The target was a lysozyme inhibitor LprI-like N-terminal domain-containing protein from Pantoea.

Target sequence: MKKGIIVFLFFGVLQNYANAQDVCGKAVNDGEVFSCFNSAKQAAEKTLNEEYIAAKNRIAAEYSASPADLQSYTSTLTESQRGWLKYRDGQCNLESFMAEKGTVTYDTLKDKCVARVDLERVEQLKAIPYE

Starting nanobody, numbered sequentially along the chain: QVKLEESGGGLVQAGGSLRLSCAASGSTSRIIAMGWFRQAPGKEREFVADILWSSDKTYYADSVKGRFTIYRDNYKNTVYLQMNSLKPEDTAVYYCNAVLSLTFEEYWGQGTQVTVSS

In silico complex, binder last:
């Protein structure tokens, strides 16, 4: 009874453990923390790139009969993505500001921030195109 | 910077087939997707197909689904468009496109003419 629920809760716990801030809690030194967040950043970057292309493809499907709207919507997405990149750079500079540049701590804070902000943007991209 | 070279266009009878190729050169390590668009005379450019570089996942416009296949060479930065059961309405200039990571900038080829006669 509880063991079947435990298997289901185990999958639920894995979903809950996917919170980017908690993902690296098992690391026991600065090198392991850096490696963990660097890996999280690389995975988030891959997911971001894939969802951006998927969003462009959904726009193309939705506006296939309206080429001018397709072109305009796609242009707007590109402008939005580039503006978001500027936001991400500034935000992650703020989150790493107090760490000394060139240190493992600085790089870890940057990667942790990029991973989180990337995954937040992925959720926004999944909603595109809007009705 | 990325340079795209298309080839394989030409004249073909309705019901026939063509294979387009697009070779990417230059700073290709940042490519996240490559694909094809087309533009017929007097019409807007339209999406045809693309392929994600990391997973080989493919997407097709409804007008070509089931007739066109996009794929890539495992050892080259080259994408192919196999076009089967061609129709006169497939007549267009076909453009290769690449999207890069980090800046999401896009590069375009010069285009290759595909003409489908009735």
């Amino acid at each position: 009874m509880k063991k079947g629920i435990i298997v289901f809760l185990f999958f639920g716990v894995l979903q809950n453990y996917a919170n980017a801030q908690d993902v690296c809690g098992k690391a026991v030194n600065d090198g392991e923390v850096f490696s963990c967040f660097n890996s999280a950043k690389q995975a988030a970057e891959k997911t971001l790139n894939e969802e951006y292309i998927a969003a462009k493809n959904r726009i193309a499907a939705e506006y296939s009969a309206s080429p001018a709207d397709l072109q305009s919507y796609t242009s707007t997405l590109t402008e939005s993505q580039r503006g978001w990149l500027k936001y991400r750079d500034g935000q992650c500079n703020l989150e790493s500001f107090m760490a000394e540049k060139g240190t493992v701590t600085y790089d870890t804070l940057k990667d942790k921030c990029v991973a989180r902000v990337d995954l937040e943007r992925v959720e926004q991209l999944k909603a595109i195109p809007y009705e | 910077q990325v340079k795209l070279e298309e080839s394989g266009g030409g004249l073909v009878q309705a019901g026939g087939s063509l294979r387009l190729s697009c070779a990417a050169s230059g700073s290709t390590s940042r490519i996240i997707a490559m694909g094809w668009f087309r533009q017929a005379p007097g019409k807007e450019r339209e999406f045809v197909a693309d392929i994600l570089w990391s997973s080989d996942k493919t997407y097709y416009a409804d007008s070509v689904k089931g007739r066109f296949t996009i794929y890539r060479d495992n050892y080259k930065n080259t994408v192919y468009l196999q076009m089967n059961s061609l129709k006169p309405e497939d007549t267009a200039v076909y453009y290769c496109n690449a999207v890069l990571s980090l800046t999401f900038e896009e590069y375009w080829g010069q285009g290759t003419q595909v003409t489908v006669s009735s």

Every structure and outcome here was computed by prediction, and none was measured in an experiment.

Round 1 changed the binder's aspartate 50 to proline and tyrosine 59 to arginine, both in CDR2. Asp50 had hydrogen-bonded to the target's Asn57, and Tyr59 had rested against that same residue. The variant ranked far worse and could not be placed reliably on the target. Proline cannot supply that hydrogen bond and may distort the backbone, though either mutation could have been responsible.

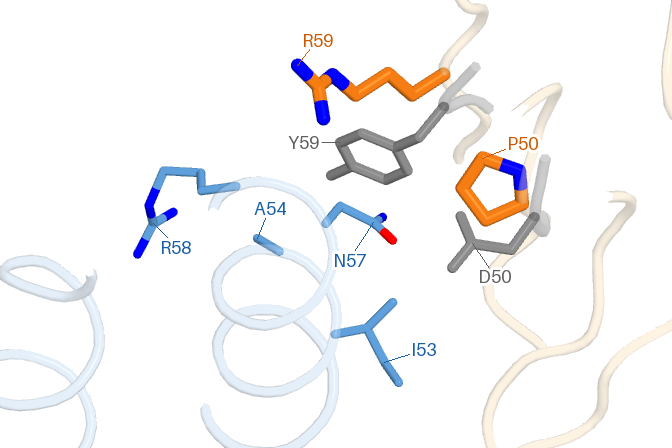
Aspartate 50 to proline and tyrosine 59 to arginine, with old side chains in gray, new ones in orange and target residues, including Asn57, in blue. The close-ups each come from a single predicted structure, whose polar contacts are dashed; the discussion ignores those that don't recur across predictions.

Round 2 tried leucine 52 to tyrosine in CDR2 and leucine 102 to tryptophan in CDR3. Leu52 had packed against target Ile53, while Leu102 only grazed target Glu45 and Leu85. Predicted binding was sharply reduced. No dependable complex emerged, perhaps because one of the larger rings did not fit.

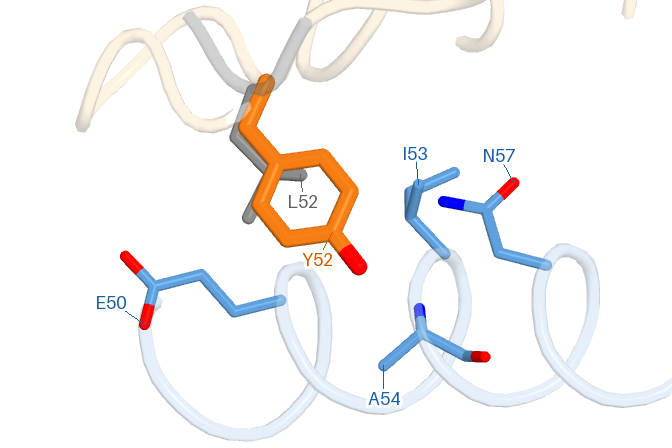
Leucine 52 to tyrosine, beside target Glu50 and Ile53.

Round 3 paired tyrosine 59 to histidine with phenylalanine 104 to histidine. Tyr59 had leaned on target Asn57, and Phe104, in CDR3, had nestled among target Leu48, Asn49, Tyr52, Gln81 and Leu85. The pair was predicted to be harmful. His104 hydrogen-bonded to Asn49 and Gln81, but His59 hardly reached Asn57, and the binder's Asp50 lost its bond there. The new polar contacts apparently did not repay the losses.

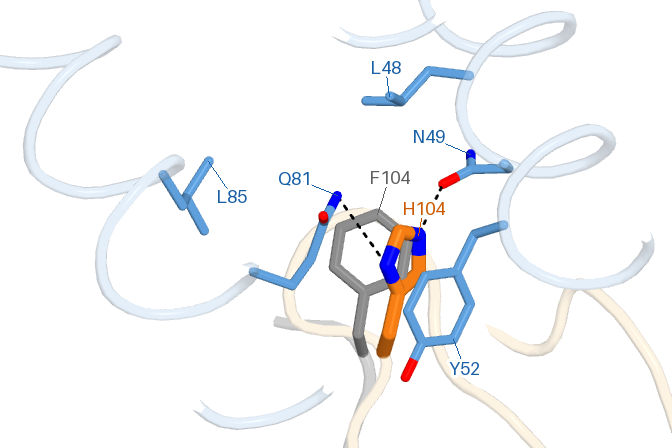
Phenylalanine 104 to histidine, among target Asn49, Tyr52 and Gln81.

In round 4, the mutations were threonine 103 to serine and phenylalanine 104 to asparagine. Thr103 had brushed target Arg82 and Leu85, next to Phe104 in its pocket by target Tyr52. This design ranked far worse, with no trustworthy placement. Losing the large nonpolar ring seemed a likelier cause than losing threonine's methyl group.

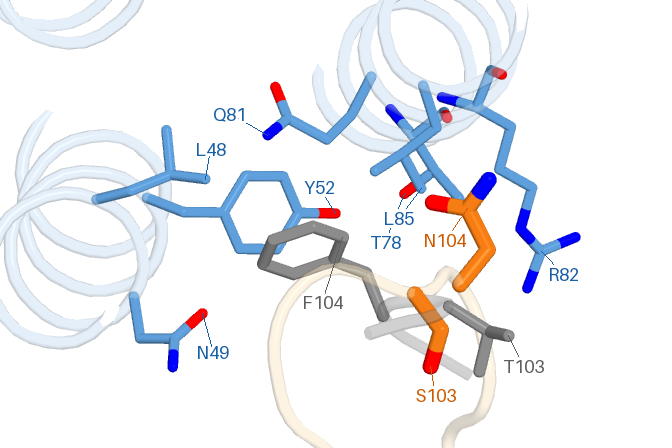
Threonine 103 to serine and phenylalanine 104 to asparagine, overlaid on the earlier pose near target Tyr52 and Arg82.

Round 5 changed serine 101 to glycine, at a CDR3 position that lightly touched target Asn49. Predicted binding improved, and this became the parent sequence. Gly101 made equally little contact, but the backbone of binder Thr103 gained a hydrogen bond to target Arg82, while binder Phe104 stopped packing against Asn49. Glycine's flexibility may have let the loop settle more comfortably.

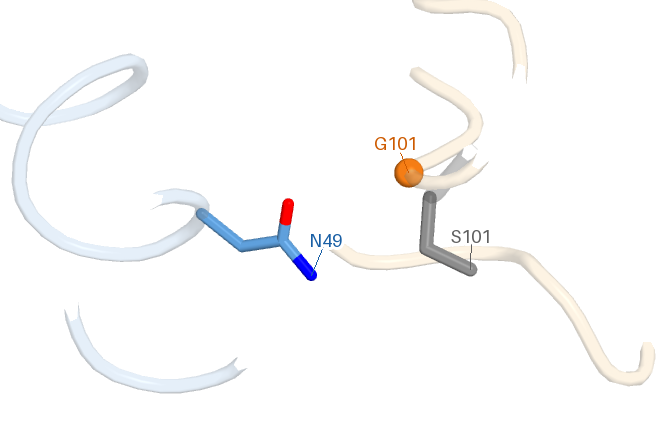
Serine 101 to glycine, next to target Asn49.

Round 6 combined leucine 52 to phenylalanine with threonine 103 to tyrosine. Leu52 had lain against target Glu50 and Ile53, and Thr103 had made the backbone bond to target Arg82. The combination was predicted to be very harmful and gave no reliable complex. As in round 2, a ring at position 52 may have crowded the target helix, although neither round tested that alone.

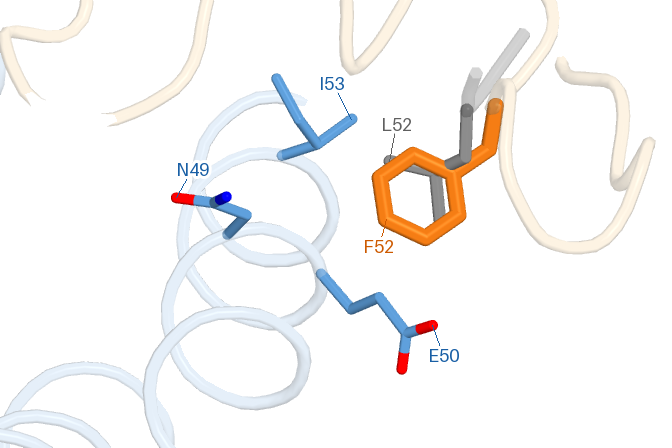
Leucine 52 to phenylalanine, with target Asn49, Glu50 and Ile53.

Round 7 took tyrosine 59 to serine, replacing the ring that lay against target Asn57. The variant was predicted to bind more weakly, even though Ser59 formed a hydrogen bond to Asn57. Broad contact from the ring was probably worth more than a small, exposed polar interaction.

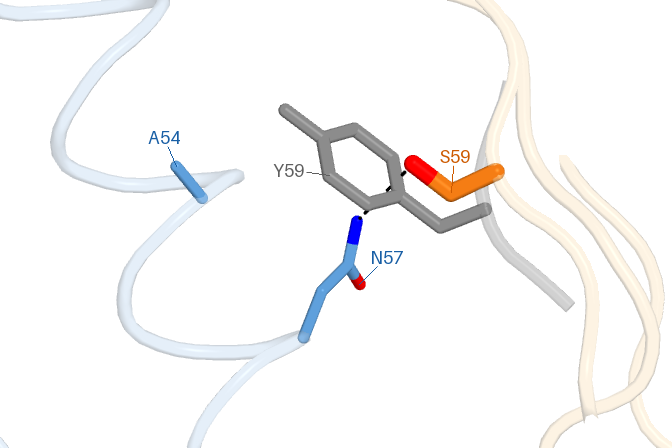
Tyrosine 59 to serine, near target Ala54 and Asn57.

Round 8 introduced aspartate 50 to arginine and leucine 102 to valine. Asp50 had bonded to target Asn57, and Leu102 had skimmed target Glu45 and Leu85. The design ranked better and took over as the parent sequence. Arg50 kept the Asn57 bond and also packed against target Lys56, while Val102 stayed peripheral and binder Leu52 lost contact with target Glu50. Arginine's reach may have helped despite the nearby positive charge, but valine's share could not be separated out.

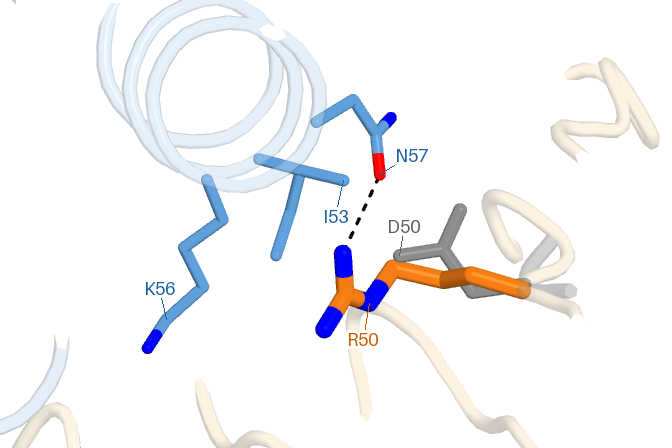
Aspartate 50 to arginine, alongside target Lys56 and Asn57.

Round 9 changed isoleucine 32 to leucine in CDR1 and glutamate 106 to leucine in CDR3. Ile32 had covered target Asn49 and Ile53, while Glu106 had formed a salt bridge with target Lys56 and a hydrogen bond with target Thr78. Predicted binding fell steeply, leaving the nanobody's position uncertain. Removing the charge pair was a plausible cause, though altered branching at position 32 may also have mattered.

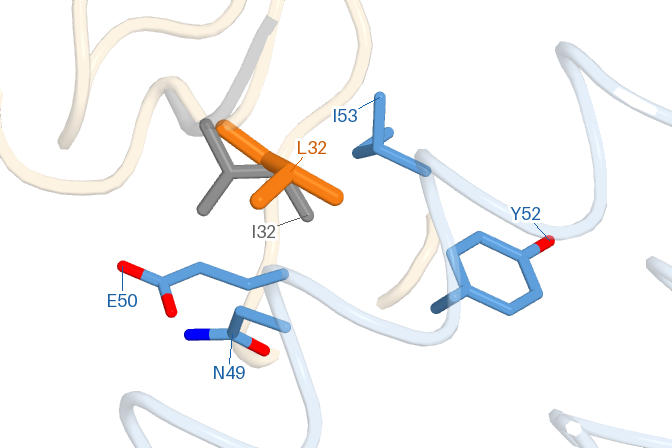
Isoleucine 32 to leucine, overlaid on the parent's pose by target Asn49 and Ile53.

Round 10 tested arginine 50 to leucine with phenylalanine 104 to tryptophan. Arg50 had engaged target Lys56 and Asn57, and Phe104 had contacted target Leu48, Tyr52 and Gln81. The result ranked far worse and lacked a convincing bound arrangement. Leucine's side chain cannot hydrogen-bond to Asn57, and tryptophan may have been too large for the pocket.

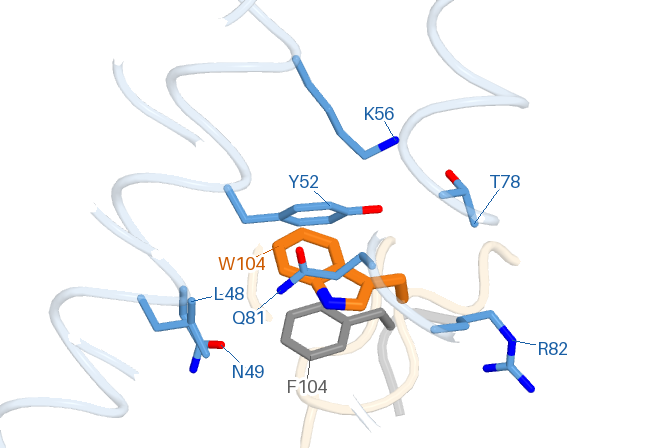
Phenylalanine 104 to tryptophan, superimposed on the parent's pose among target Leu48, Tyr52 and Gln81.

Round 11 brought valine 102 to lysine and phenylalanine 104 to tyrosine. Val102 had made glancing contact with target Asn49 and Leu85, while Phe104 sat against target Leu48, Tyr52 and Gln81. The mutations were predicted to be helpful together, and both were carried forward. Tyr104 still packed against Tyr52 and Gln81, adding hydrogen bonds to Asn49 and Gln81 and taking over the backbone bond to target Arg82. Lys102 landed near target Lys41, a normally unfavorable pairing. The contacts thus suggested a benefit from keeping the ring while adding a hydroxyl, without isolating it.

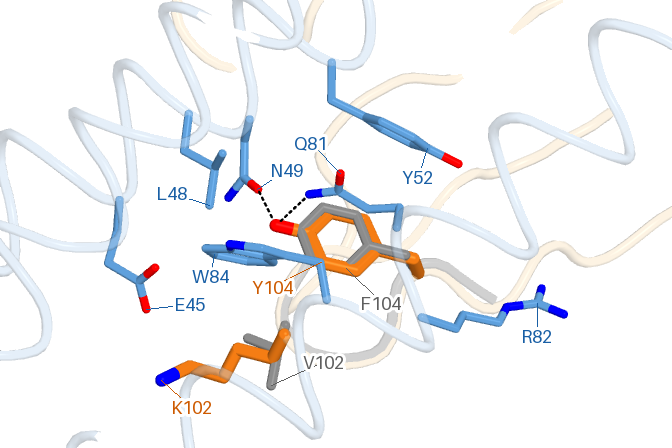
Valine 102 to lysine and phenylalanine 104 to tyrosine, with target Asn49, Tyr52 and Gln81.

Round 12 changed arginine 30 to serine in CDR1 and valine 99 to serine in CDR3. Arg30 had no consistent contact with the target, whereas Val99 had rested on target Ile53. Predicted binding improved, making this the parent sequence. Ser30 remained uninvolved, and Ser99 hydrogen-bonded to target Lys56. The binder's framework contacts shifted around target Pro67 and Ala68, and its Tyr104 lost the bond to target Gln81. A small polar partner for Lys56 might explain the gain, although an indirect effect from position 30 remained possible.

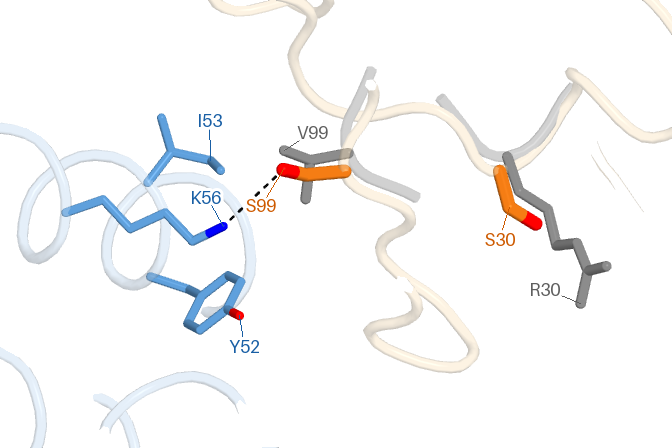
Arginine 30 to serine and valine 99 to serine, shown with target Ile53 and Lys56.

Round 13 changed only tyrosine 104 to methionine. Tyr104 had bonded to target Asn49 and pressed against target Tyr52, Gln81 and Leu85. The variant was predicted to bind much more weakly. Met104 kept those packing partners but lacked the Asn49 bond, and the positive charges of binder Arg50 and target Lys56 came close. A flexible hydrophobic chain seemed a poor substitute for a flat, rigid ring.

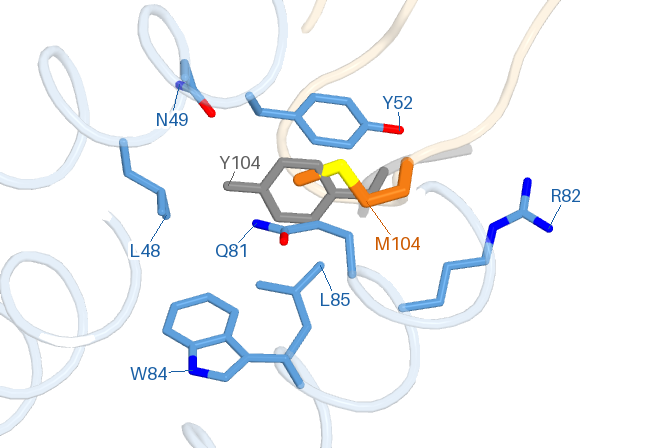
Tyrosine 104 to methionine, among target Tyr52, Gln81 and Leu85.

Round 14 tried tyrosine 104 to serine, in the same pocket between target Asn49, Tyr52, Gln81 and Leu85. It ranked far worse, and no well-defined complex was predicted. Serine retained a hydroxyl but was presumably too short to fill the space.

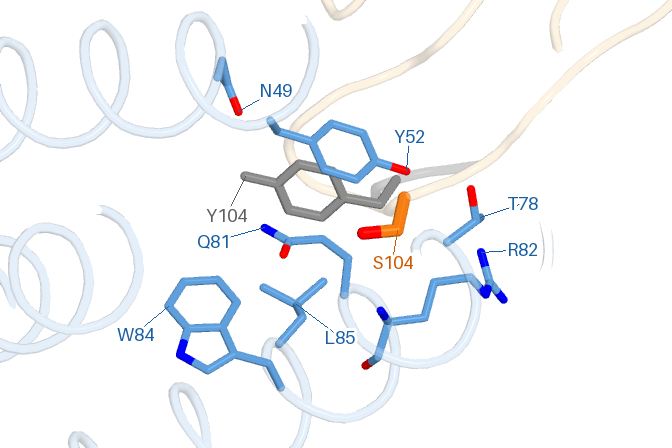
Tyrosine 104 to serine, overlaid on the parent's pose near target Asn49 and Tyr52.

Round 15 paired alanine 33 to asparagine in CDR1 with serine 54 to isoleucine in CDR2. Ala33 had sat against target Ile53, and Ser54 had hydrogen-bonded to target Glu50. Predicted binding was greatly reduced, with no credible placement. Either mismatch could have been to blame: a polar group facing Ile53, or a nonpolar one facing Glu50.

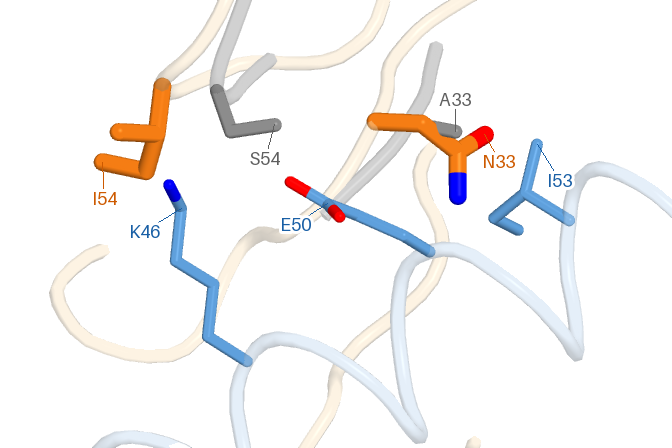
Alanine 33 to asparagine and serine 54 to isoleucine, beside target Glu50 and Ile53.

Round 16 combined serine 99 to phenylalanine with tyrosine 104 to glutamine. Ser99 had bonded to target Lys56, and Tyr104 had filled the pocket by target Asn49 and Tyr52. This was predicted to be very harmful, and the new contacts could not be read reliably. Losing the ring probably hurt, as in rounds 13 and 14, and bulk at position 99 may have added to the cost.

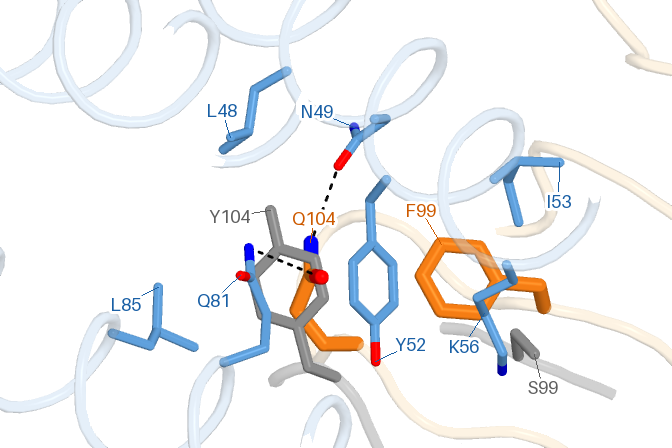
Serine 99 to phenylalanine and tyrosine 104 to glutamine, with target Tyr52, Lys56 and Gln81.

Round 17 changed serine 99 to asparagine and glutamate 106 to glycine. Both old residues had held target Lys56, Ser99 by a hydrogen bond and Glu106 by a salt bridge. The variant ranked far worse and found no dependable position on the target. As in round 9, depriving Lys56 of its negative partner was a likely contributor.

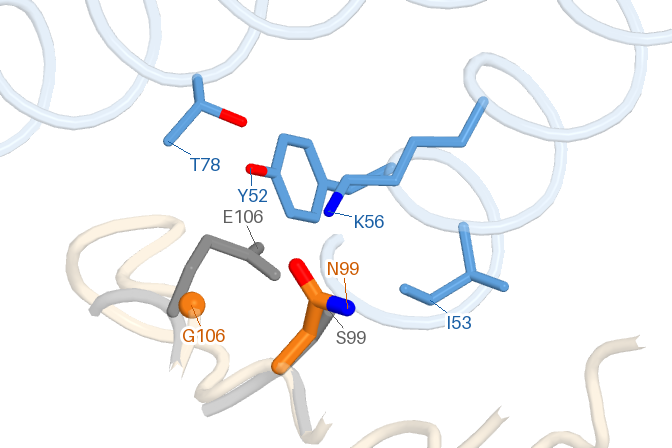
Serine 99 to asparagine and glutamate 106 to glycine, superimposed on the parent's pose near target Lys56 and Thr78.

The best design overall came from round 12. It ranked far better than the starting nanobody, and its interface was predicted with confidence. It differed from the start by carrying Ser30, Arg50, Ser99, Gly101, Lys102 and Tyr104.

Final sequence: QVKLEESGGGLVQAGGSLRLSCAASGSTSSIIAMGWFRQAPGKEREFVARILWSSDKTYYADSVKGRFTIYRDNYKNTVYLQMNSLKPEDTAVYYCNASLGKTYEEYWGQGTQVTVSS

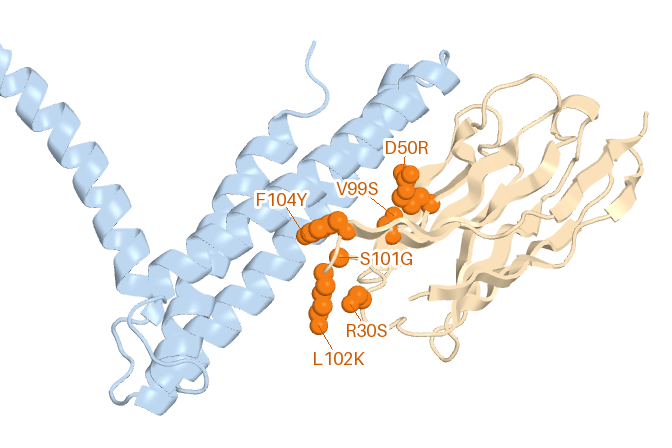
The whole final complex, with the target in pale blue, the binder in pale orange and side chains that differ from the start as orange spheres.

The predictions favored, most clearly, a six-membered aromatic ring at binder position 104, set against target Tyr52, Gln81 and Leu85, with tyrosine also bonding to target Asn49. Around target Lys56, they favored glutamate at binder position 106 and a small residue such as serine at 99. Target Asn57 was best served by a hydrogen-bonding side chain at 50 and a tyrosine ring at 59. The binder's compact, nonpolar Ile32, Ala33 and Leu52 covered target Ile53, its Ser54 met target Glu50, and glycine suited position 101.

The clearest things to avoid, each predicted to be harmful alone, were methionine or serine at binder position 104 and serine at 59. Paired mutations also argued, less directly, against rings at 52, nonpolar residues at 50 or 54, and removing the negative charge at 106.